# Residue replacements in a nanobody against a bacterial single-stranded DNA-binding protein

The target is a bacterial single-stranded DNA-binding protein.

Target sequence: MSQQVKVQLVGAKATDWKSDDGRHYDHVTLFGLIPMDTSQGNAVGQGVAEFKWQDSRNLVQLKGRTFPFEAVLELDYVSTGRGQKQVLTGVILPPLAQKP

Starting nanobody, numbered sequentially rather than by an antibody scheme: QVQLVESGGGLVQPGGSLRLSCAASGFTFKNNYMTWVRQAPGKGPEWIATILTNGITLYDDSTKGRFTISRDNAKNTLYLQMTSLKPEDTALYYCAKLDGPDVAISLLDFDYRGPGTQVTVSS

Here is the predicted structure of the unmutated complex.
Amino acid sequence: MSQQVKVQLVGAKATDWKSDDGRHYDHVTLFGLIPMDTSQGNAVGQGVAEFKWQDSRNLVQLKGRTFPFEAVLELDYVSTGRGQKQVLTGVILPPLAQKP
Amino acid sequence: QVQLVESGGGLVQPGGSLRLSCAASGFTFKNNYMTWVRQAPGKGPEWIATILTNGITLYDDSTKGRFTISRDNAKNTLYLQMTSLKPEDTALYYCAKLDGPDVAISLLDFDYRGPGTQVTVSS
Repeated sequence: MSQQVKVQLVGAKATDWKSDDGRHYDHVTLFGLIPMDTSQGNAVGQGVAEFKWQDSRNLVQLKGRTFPFEAVLELDYVSTGRGQKQVLTGVILPPLAQKP
Repeated sequence: QVQLVESGGGLVQPGGSLRLSCAASGFTFKNNYMTWVRQAPGKGPEWIATILTNGITLYDDSTKGRFTISRDNAKNTLYLQMTSLKPEDTALYYCAKLDGPDVAISLLDFDYRGPGTQVTVSS
């Protein structure tokens, strides 16, 4: 079920917010380039997809990086009451060099 | 015991090519992500490329297009094909691995590395 997909990441945004009804939204949204379906002759270029990476503290792993860059996303599919949804289960990032 | 041994380095003129090898033993090579790192004297380590178990590759921008990471799982060997070499590529090159599936946050986070092979690019 799990798949690894190479994606060019173009941005990220952290969310850490509680709604009035007590739900906690706590994630990083990754913005990545995906292919367009060009088979119908009505699309060109690339699209942008959002991937939710639990939790918002993961933004720290993106500090010091110049966007865009390539990463590998680990994706799985889980059953819901409305079908299947894609779940991001891991992110493989290029390692950062450290200063001596 | 995990062992990584690099070879293939040497002295080469600018514009030349080298192919580095990393012989691996003591673990299931095909189940591990593998990484090339280089370090010049007096400088910090620099990530070059990583290859995943399914053959997906990631490259640092500074060497992209000139260096190619590959693996031969039957021979437990990792490769780095280097072309269009420049004096700035002079460094100790070593392979590295993590024990787990997670992404290294720092080049100091690799669990194992080899002793390295020296590449010197000089006219």

All structures and effects on binding are computed estimates, presumably reasonable but never measured.

## 1. Ile105 to Ala and Ser106 to Asp

In the binder's CDR3, Ile105 touches target Gln61 and shares a backbone hydrogen bond with target Leu96, while Ser106 rests against target Gln98. This variant's predicted binding is weaker than the starting design's. No reliable complex emerges. Lost hydrophobic bulk or the added charge could be responsible.

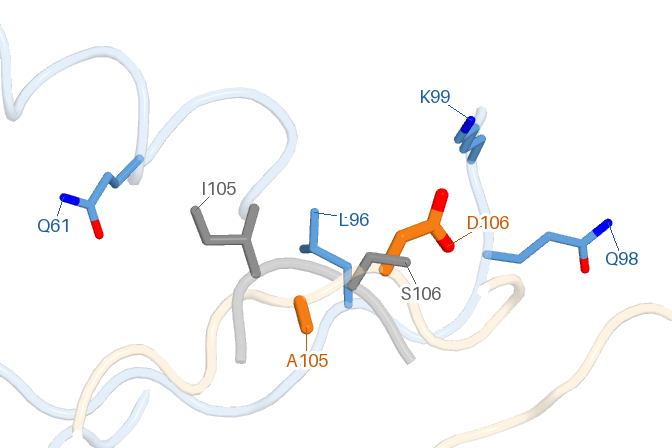
Ile105 to Ala and Ser106 to Asp, with old side chains gray, new ones orange, and target Gln61, Leu96, Gln98 and Lys99 blue. Here and below, any dashes link polar atoms that lie close in one sampled model; the text counts only contacts that most of the models share.

## 2. Ser106 to His

Binder Ser106, beside target Gln98, is now replaced alone. The predicted effect is to weaken binding relative to the start. Histidine's placement is uncertain, and its ring may fit poorly in the loop as it stands.

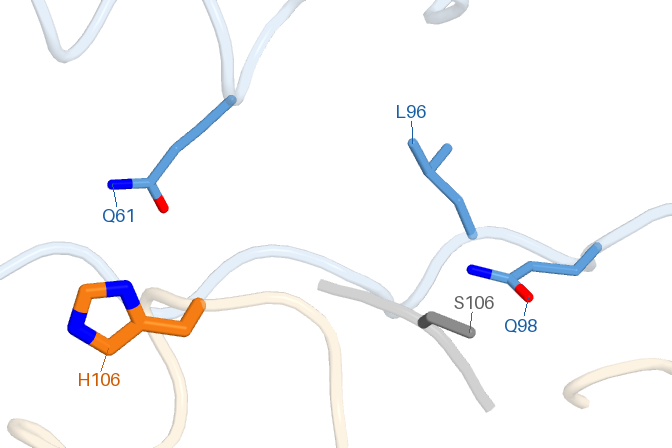
Ser106 to His, overlaid on the earlier pose, near target Gln61, Leu96 and Gln98.

## 3. Tyr33 to Trp and Val103 to Tyr

Binder Tyr33 (CDR1) hydrogen-bonds to target Gln4, and both it and Val103 (CDR3) touch target Ile92. The prediction is a large loss of binding against the start. The binder finds no dependable position, perhaps because two enlarged side chains crowd one patch.

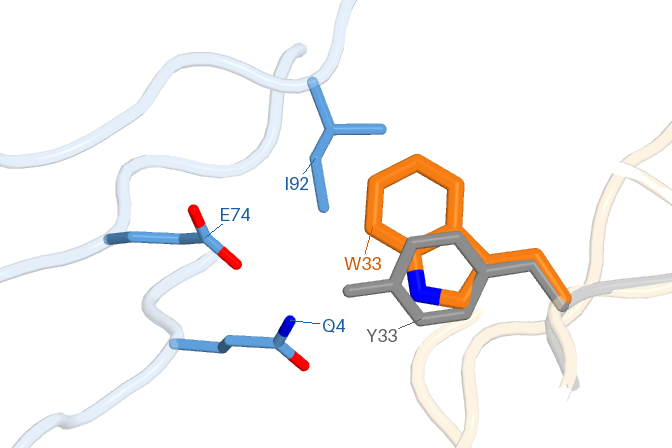
Tyr33 to Trp, overlaid on the earlier pose, near target Gln4, Glu74 and Ile92.

## 4. Leu108 to Tyr

Leu108, in CDR3, has no consistent contact with the target. The computed verdict is an improved binder, which becomes the best design so far. Tyr108 lies against target Gln98 and Lys99, and binder Ser106 gains a hydrogen bond to the Gln98 backbone. Binder Leu52 and Ile105 lose contact with target Ile92 and Gln61, respectively. Tyrosine's longer, polar-tipped side chain plausibly suits the target's polar tail better than leucine does.

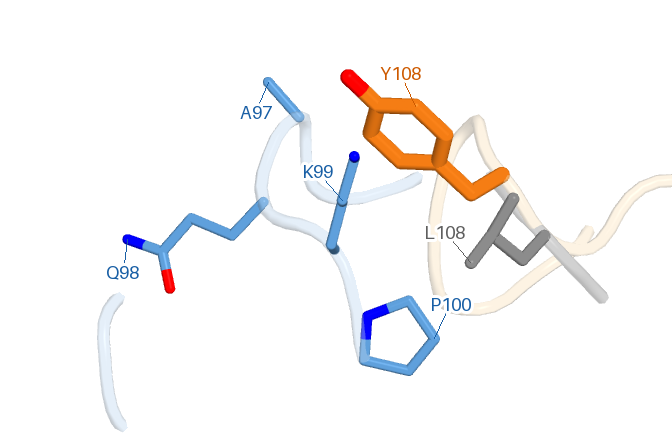
Leu108 to Tyr near target Ala97, Gln98, Lys99 and Pro100.

## 5. Phe110 to Tyr

Phe110, in CDR3, sits against target Pro95. With tyrosine, modelled binding deteriorates sharply versus the best design so far. The new contacts are unresolved, but the only addition is a hydroxyl, which may lack room or a hydrogen-bonding partner.

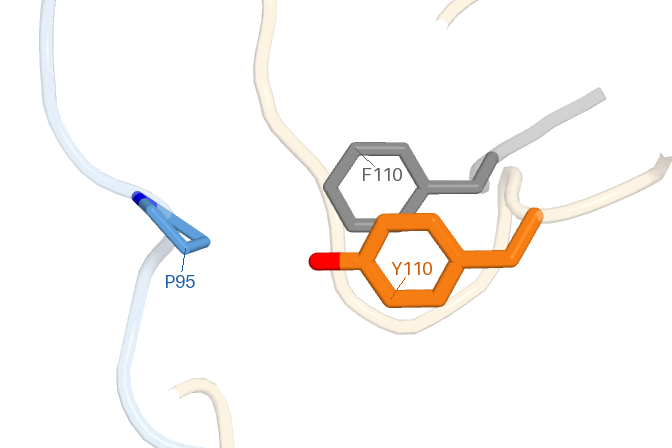
Phe110 to Tyr near target Pro95.

## 6. Ala104 to Tyr and Ser106 to Leu

In CDR3, Ala104 grazes target Pro95, and Ser106 hydrogen-bonds to the backbone of target Gln98. The change seems to hurt predicted binding badly. No trustworthy arrangement results. Leucine cannot form a side-chain hydrogen bond and tyrosine may be too large, so either could contribute.

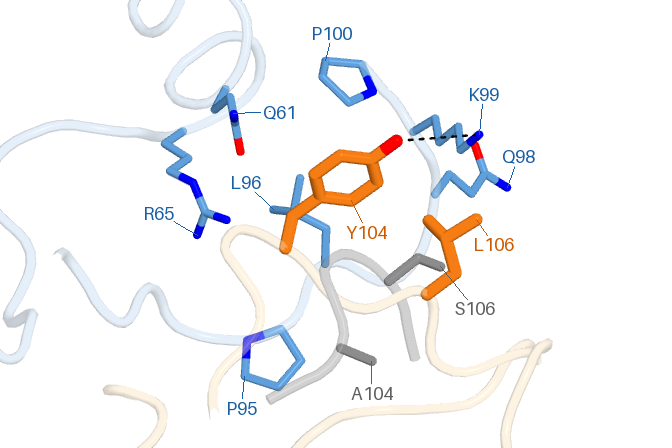
Ala104 to Tyr and Ser106 to Leu near target Pro95, Leu96 and Gln98.

## 7. Ile105 to Met and Ser106 to Leu

Binder Ile105 and Ser106 hydrogen-bond to the target backbone at Leu96 and Gln98, respectively. This variant's expected binding is far weaker than that of the best design so far. Its geometry is uncertain. Leu106 is common to two large losses, although neither isolates it.

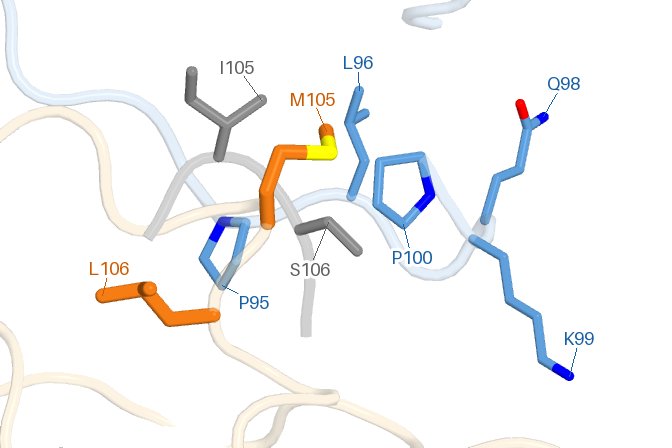
Ile105 to Met and Ser106 to Leu, overlaid on the earlier pose, near target Leu96 and Gln98.

## 8. Ile105 to Leu and Ser106 to His

The same binder pair, bonded to the backbone of target Leu96 and Gln98, receives different replacements. Their computed effect is to strengthen binding, and both are carried forward with Tyr108. Leu105 keeps the backbone bond and regains contact with target Gln61, while His106 leans on target Leu96 in place of serine's hydrogen bond. Since histidine alone is unfavorable in variant 2, its value probably depends on the neighboring Leu105, Tyr108 or both.

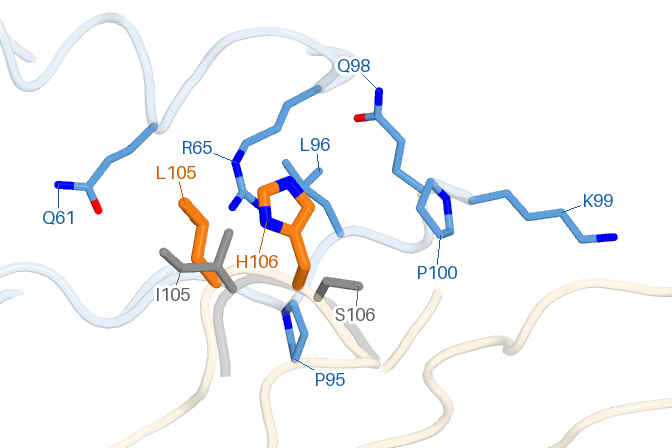
Ile105 to Leu and Ser106 to His near target Gln61, Leu96 and Gln98.

## 9. Leu58 to His and Leu105 to Tyr

Binder Leu58 (CDR2) nestles among target Lys6, Glu70, Ala71 and Val72, and Leu105 engages target Gln61 and Leu96. The prediction is a large loss against the best design so far. The complex is poorly defined. Histidine may be too polar for the strand surface, or tyrosine too bulky at 105.

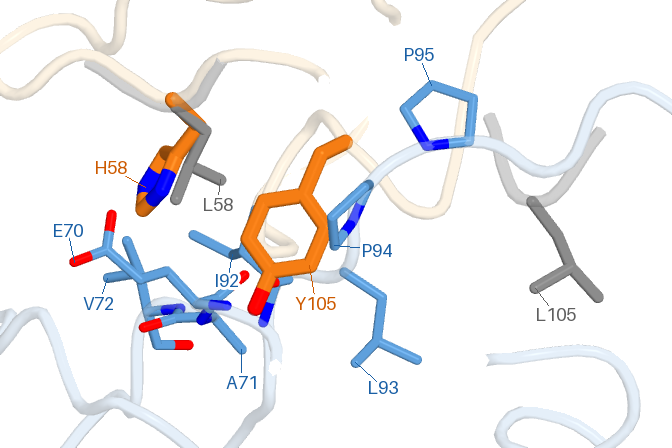
Leu58 to His and Leu105 to Tyr, overlaid on the earlier pose, near target Glu70, Val72 and Pro95.

## 10. Leu105 to Phe and Tyr108 to Leu

Binder Leu105 meets target Gln61 and Leu96, whereas Tyr108 no longer holds a stable contact. The computed verdict is a binder severely impaired relative to the best design so far. No clear binding mode appears. The ring at 105 may fit badly, and the reversion may forfeit the gain of variant 4.

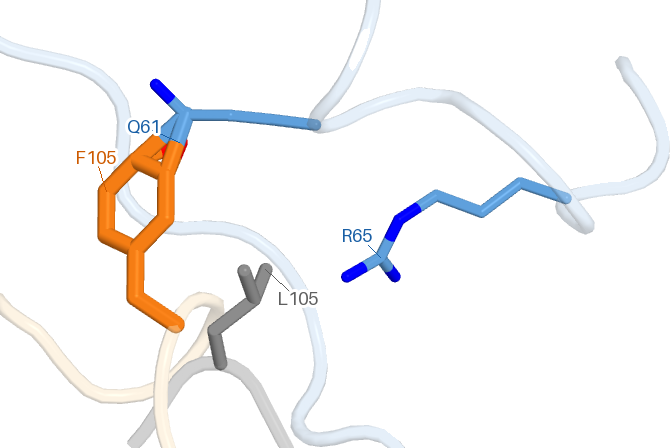
Leu105 to Phe near target Gln61 and Arg65.

## 11. Ala104 to Val

Binder Ala104 only brushes target Pro95. With valine, modelled binding falls far below that of the best design so far. The binder cannot be placed reliably. Such a cost for two extra methyl groups suggests tight space or a loop shape intolerant of branching.

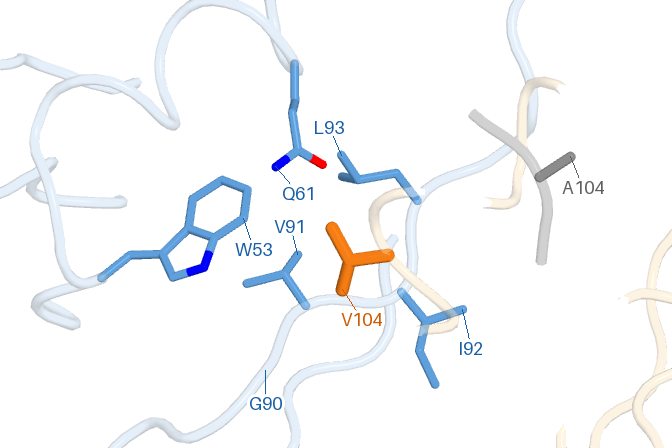
Ala104 to Val, overlaid on the earlier pose, near target Trp53, Gln61, Ile92 and Leu93.

## 12. Leu58 to Ala and Leu105 to Gly

Binder Leu58 covers target Lys6 and Glu70 through Val72, while Leu105 contacts target Gln61 and Leu96. Trimming both seems to hurt predicted binding greatly against the best design so far. No convincing complex forms, possibly because buried nonpolar surface is lost and glycine loosens CDR3.

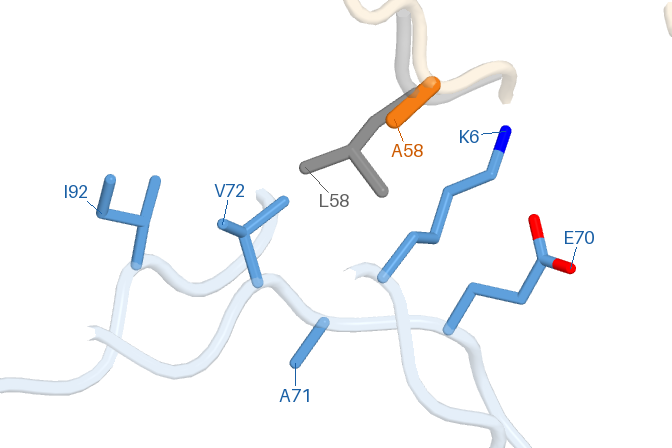
Leu58 to Ala, overlaid on the earlier pose, near target Lys6, Glu70, Ala71 and Val72.

## 13. Tyr33 to Ser and Val103 to Phe

Binder Tyr33 contacts target Gln4 and Ile92, and Val103 now touches target Ile92 and Pro95. This variant's predicted binding is much weaker than that of the best design so far. Its contacts cannot be assigned. Serine is probably too short to replace tyrosine's hydrogen bond, and phenylalanine may overfill valine's space.

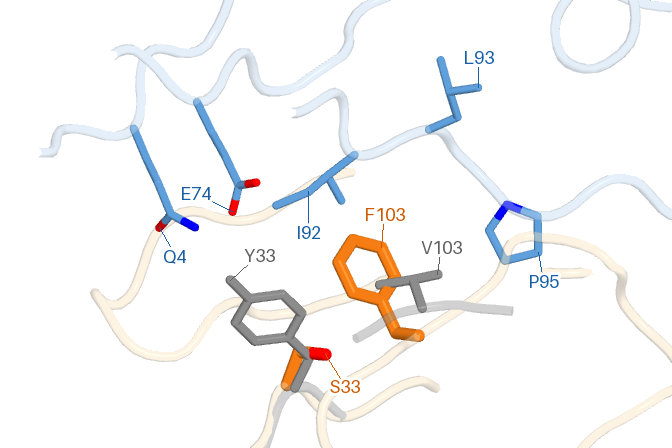
Tyr33 to Ser and Val103 to Phe, overlaid on the earlier pose, near target Gln4, Ile92 and Pro95.

## 14. Thr57 to Ala and Tyr108 to Ser

Binder Thr57 (CDR2) hydrogen-bonds through its backbone to target Lys6, and Tyr108 lacks a lasting partner. The expected effect is to strengthen binding, making this the best design so far. Ala57 retains the bond, which needs no particular side chain. Ser108 skims target Lys99, and binder Val103 loses contact with target Ile92. These contacts do not explain the gain.

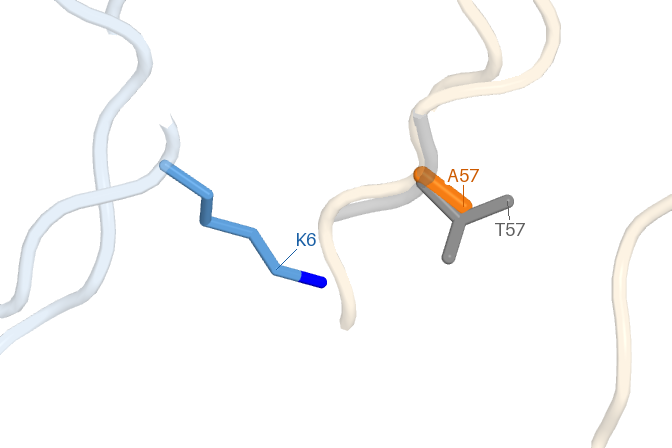
Thr57 to Ala near target Lys6.

## 15. Tyr33 to Trp and Leu107 to Ile

Binder Tyr33 meets target Gln4 and Ile92, while Leu107 (CDR3) lies against target Pro95 and Ala97 and pairs backbones with Leu96. The prediction is a large loss against the best design so far. The pose is unsettled. Trp33 again accompanies a steep decline, though isoleucine's branch near the backbone could also disturb the pairing.

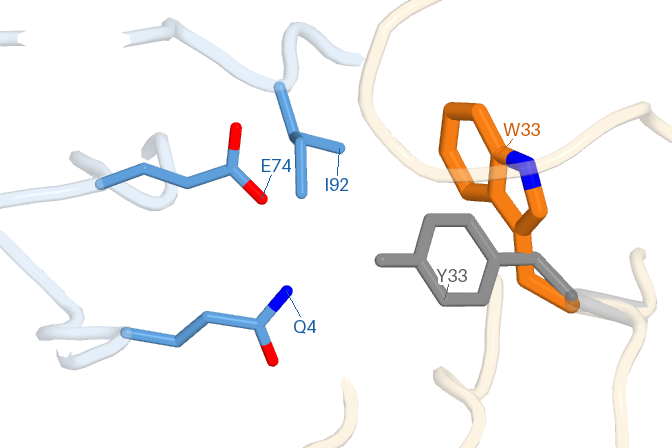
Tyr33 to Trp, overlaid on the earlier pose, near target Gln4, Glu74 and Ile92.

## 16. Phe110 to Val

Binder Phe110 still rests on target Pro95. The computed verdict is a binder greatly impaired relative to the best design so far. Val110 makes no persistent target contact, presumably because it is too short. Together with variant 5, this suggests that the proline favors an aromatic ring without a polar tip.

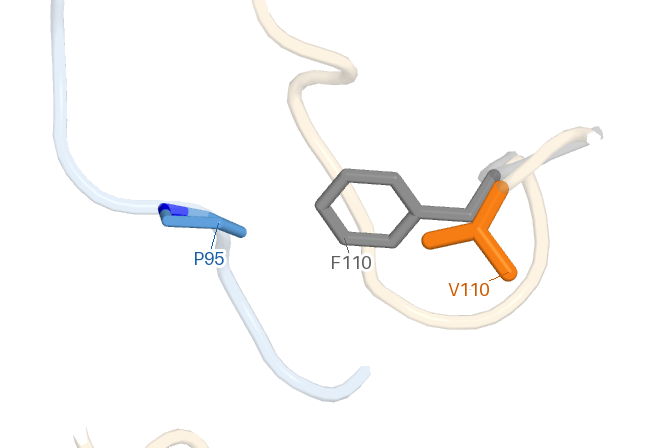
Phe110 to Val near target Pro95.

## 17. Ala104 to Leu and Leu105 to Glu

Binder Ala104 lightly touches target Pro95, and Leu105 engages target Gln61 and Leu96. The change seems to hurt modelled binding severely against the best design so far. No firm placement emerges. Crowding at 104 would fit variants 6 and 11, and partly burying a charge at 105 may add a penalty.

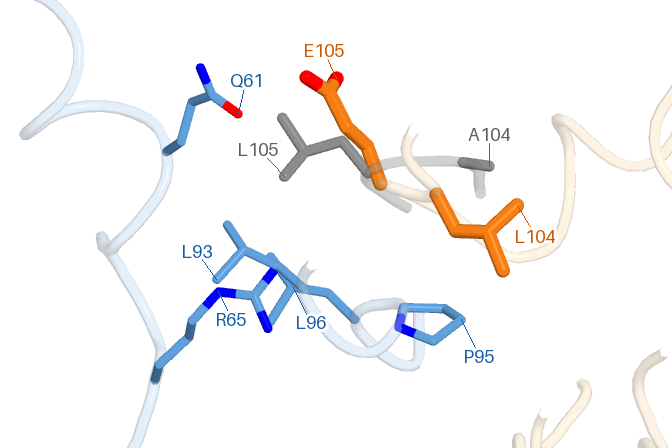
Ala104 to Leu and Leu105 to Glu near target Gln61, Arg65, Pro95 and Leu96.

## 18. Asn54 to His and Leu107 to Phe

Binder Asn54 (CDR2) hydrogen-bonds to target Gln4, and Leu107 runs along target Pro95 through Ala97. This variant's expected binding is far weaker than that of the best design so far. Its orientation is doubtful. Either new ring could displace a hydrogen bond made by the smaller original residue.

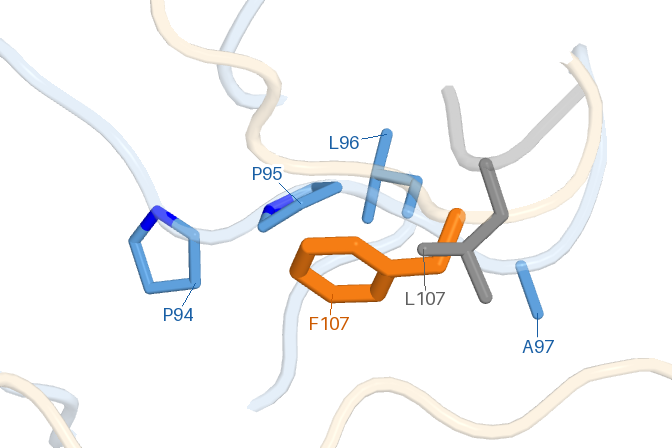
Leu107 to Phe, overlaid on the earlier pose, near target Pro94, Pro95, Leu96 and Ala97.

## 19. Leu105 to Ala and His106 to Asp

Binder Leu105 contacts target Gln61 and Leu96. His106 now touches target Leu96, Gln98 and Lys99 and hydrogen-bonds to the Gln98 backbone. The predicted effect is to weaken binding relative to the best design so far. Ala105 keeps only the backbone bond, and Asp106 touches only target Leu96. Binder Val103 regains target Ile92, but Phe110 loses target Pro95. The shorter side chains likely hold the target's tail less fully.

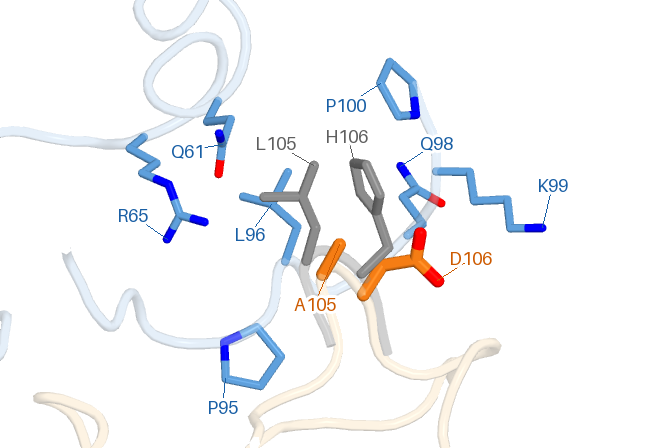
Leu105 to Ala and His106 to Asp near target Gln61, Leu96, Gln98 and Lys99.

## The final design and what the target favors

Variant 14 is the best overall, with predicted binding far better than at the start. Its net replacements are Thr57 to Ala, Ile105 to Leu, Ser106 to His and Leu108 to Ser.

Final sequence: QVQLVESGGGLVQPGGSLRLSCAASGFTFKNNYMTWVRQAPGKGPEWIATILTNGIALYDDSTKGRFTISRDNAKNTLYLQMTSLKPEDTALYYCAKLDGPDVALHLSDFDYRGPGTQVTVSS

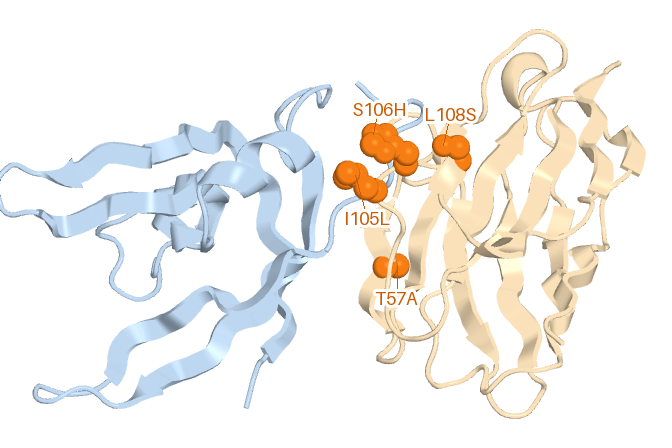
The final complex, with the target pale blue, the binder pale orange and side chains that differ from the start as orange spheres.

The interface is modelled with moderate confidence. The predictions favor a CDR3 that follows the target's tail, with binder positions 105 and 107 bonded to the backbone of target Leu96. Leucine suits both, and His106 fits between them in this context. Binder Trp47, Val103, Leu107 and Phe110 give target Pro95 nonpolar surroundings.

On the target's strands, the favored design sets binder Leu52 and Leu58 against target Val72, and Tyr33 and Asn54 hydrogen-bond to target Gln4. Binder Lys64 and Asp109 form salt bridges with target Glu70 and Lys99, though no variant tests them. Small residues suffice at binder positions 57 and 108.

The predictions argue most directly against enlarging binder Ala104 or exchanging Phe110 for a smaller or more polar residue. Paired replacements, with less certainty, also disfavor changing Tyr33, Leu58 or Leu107, placing aromatic rings at 103 or 105, shortening 105, and putting acidic residues at 105 or 106.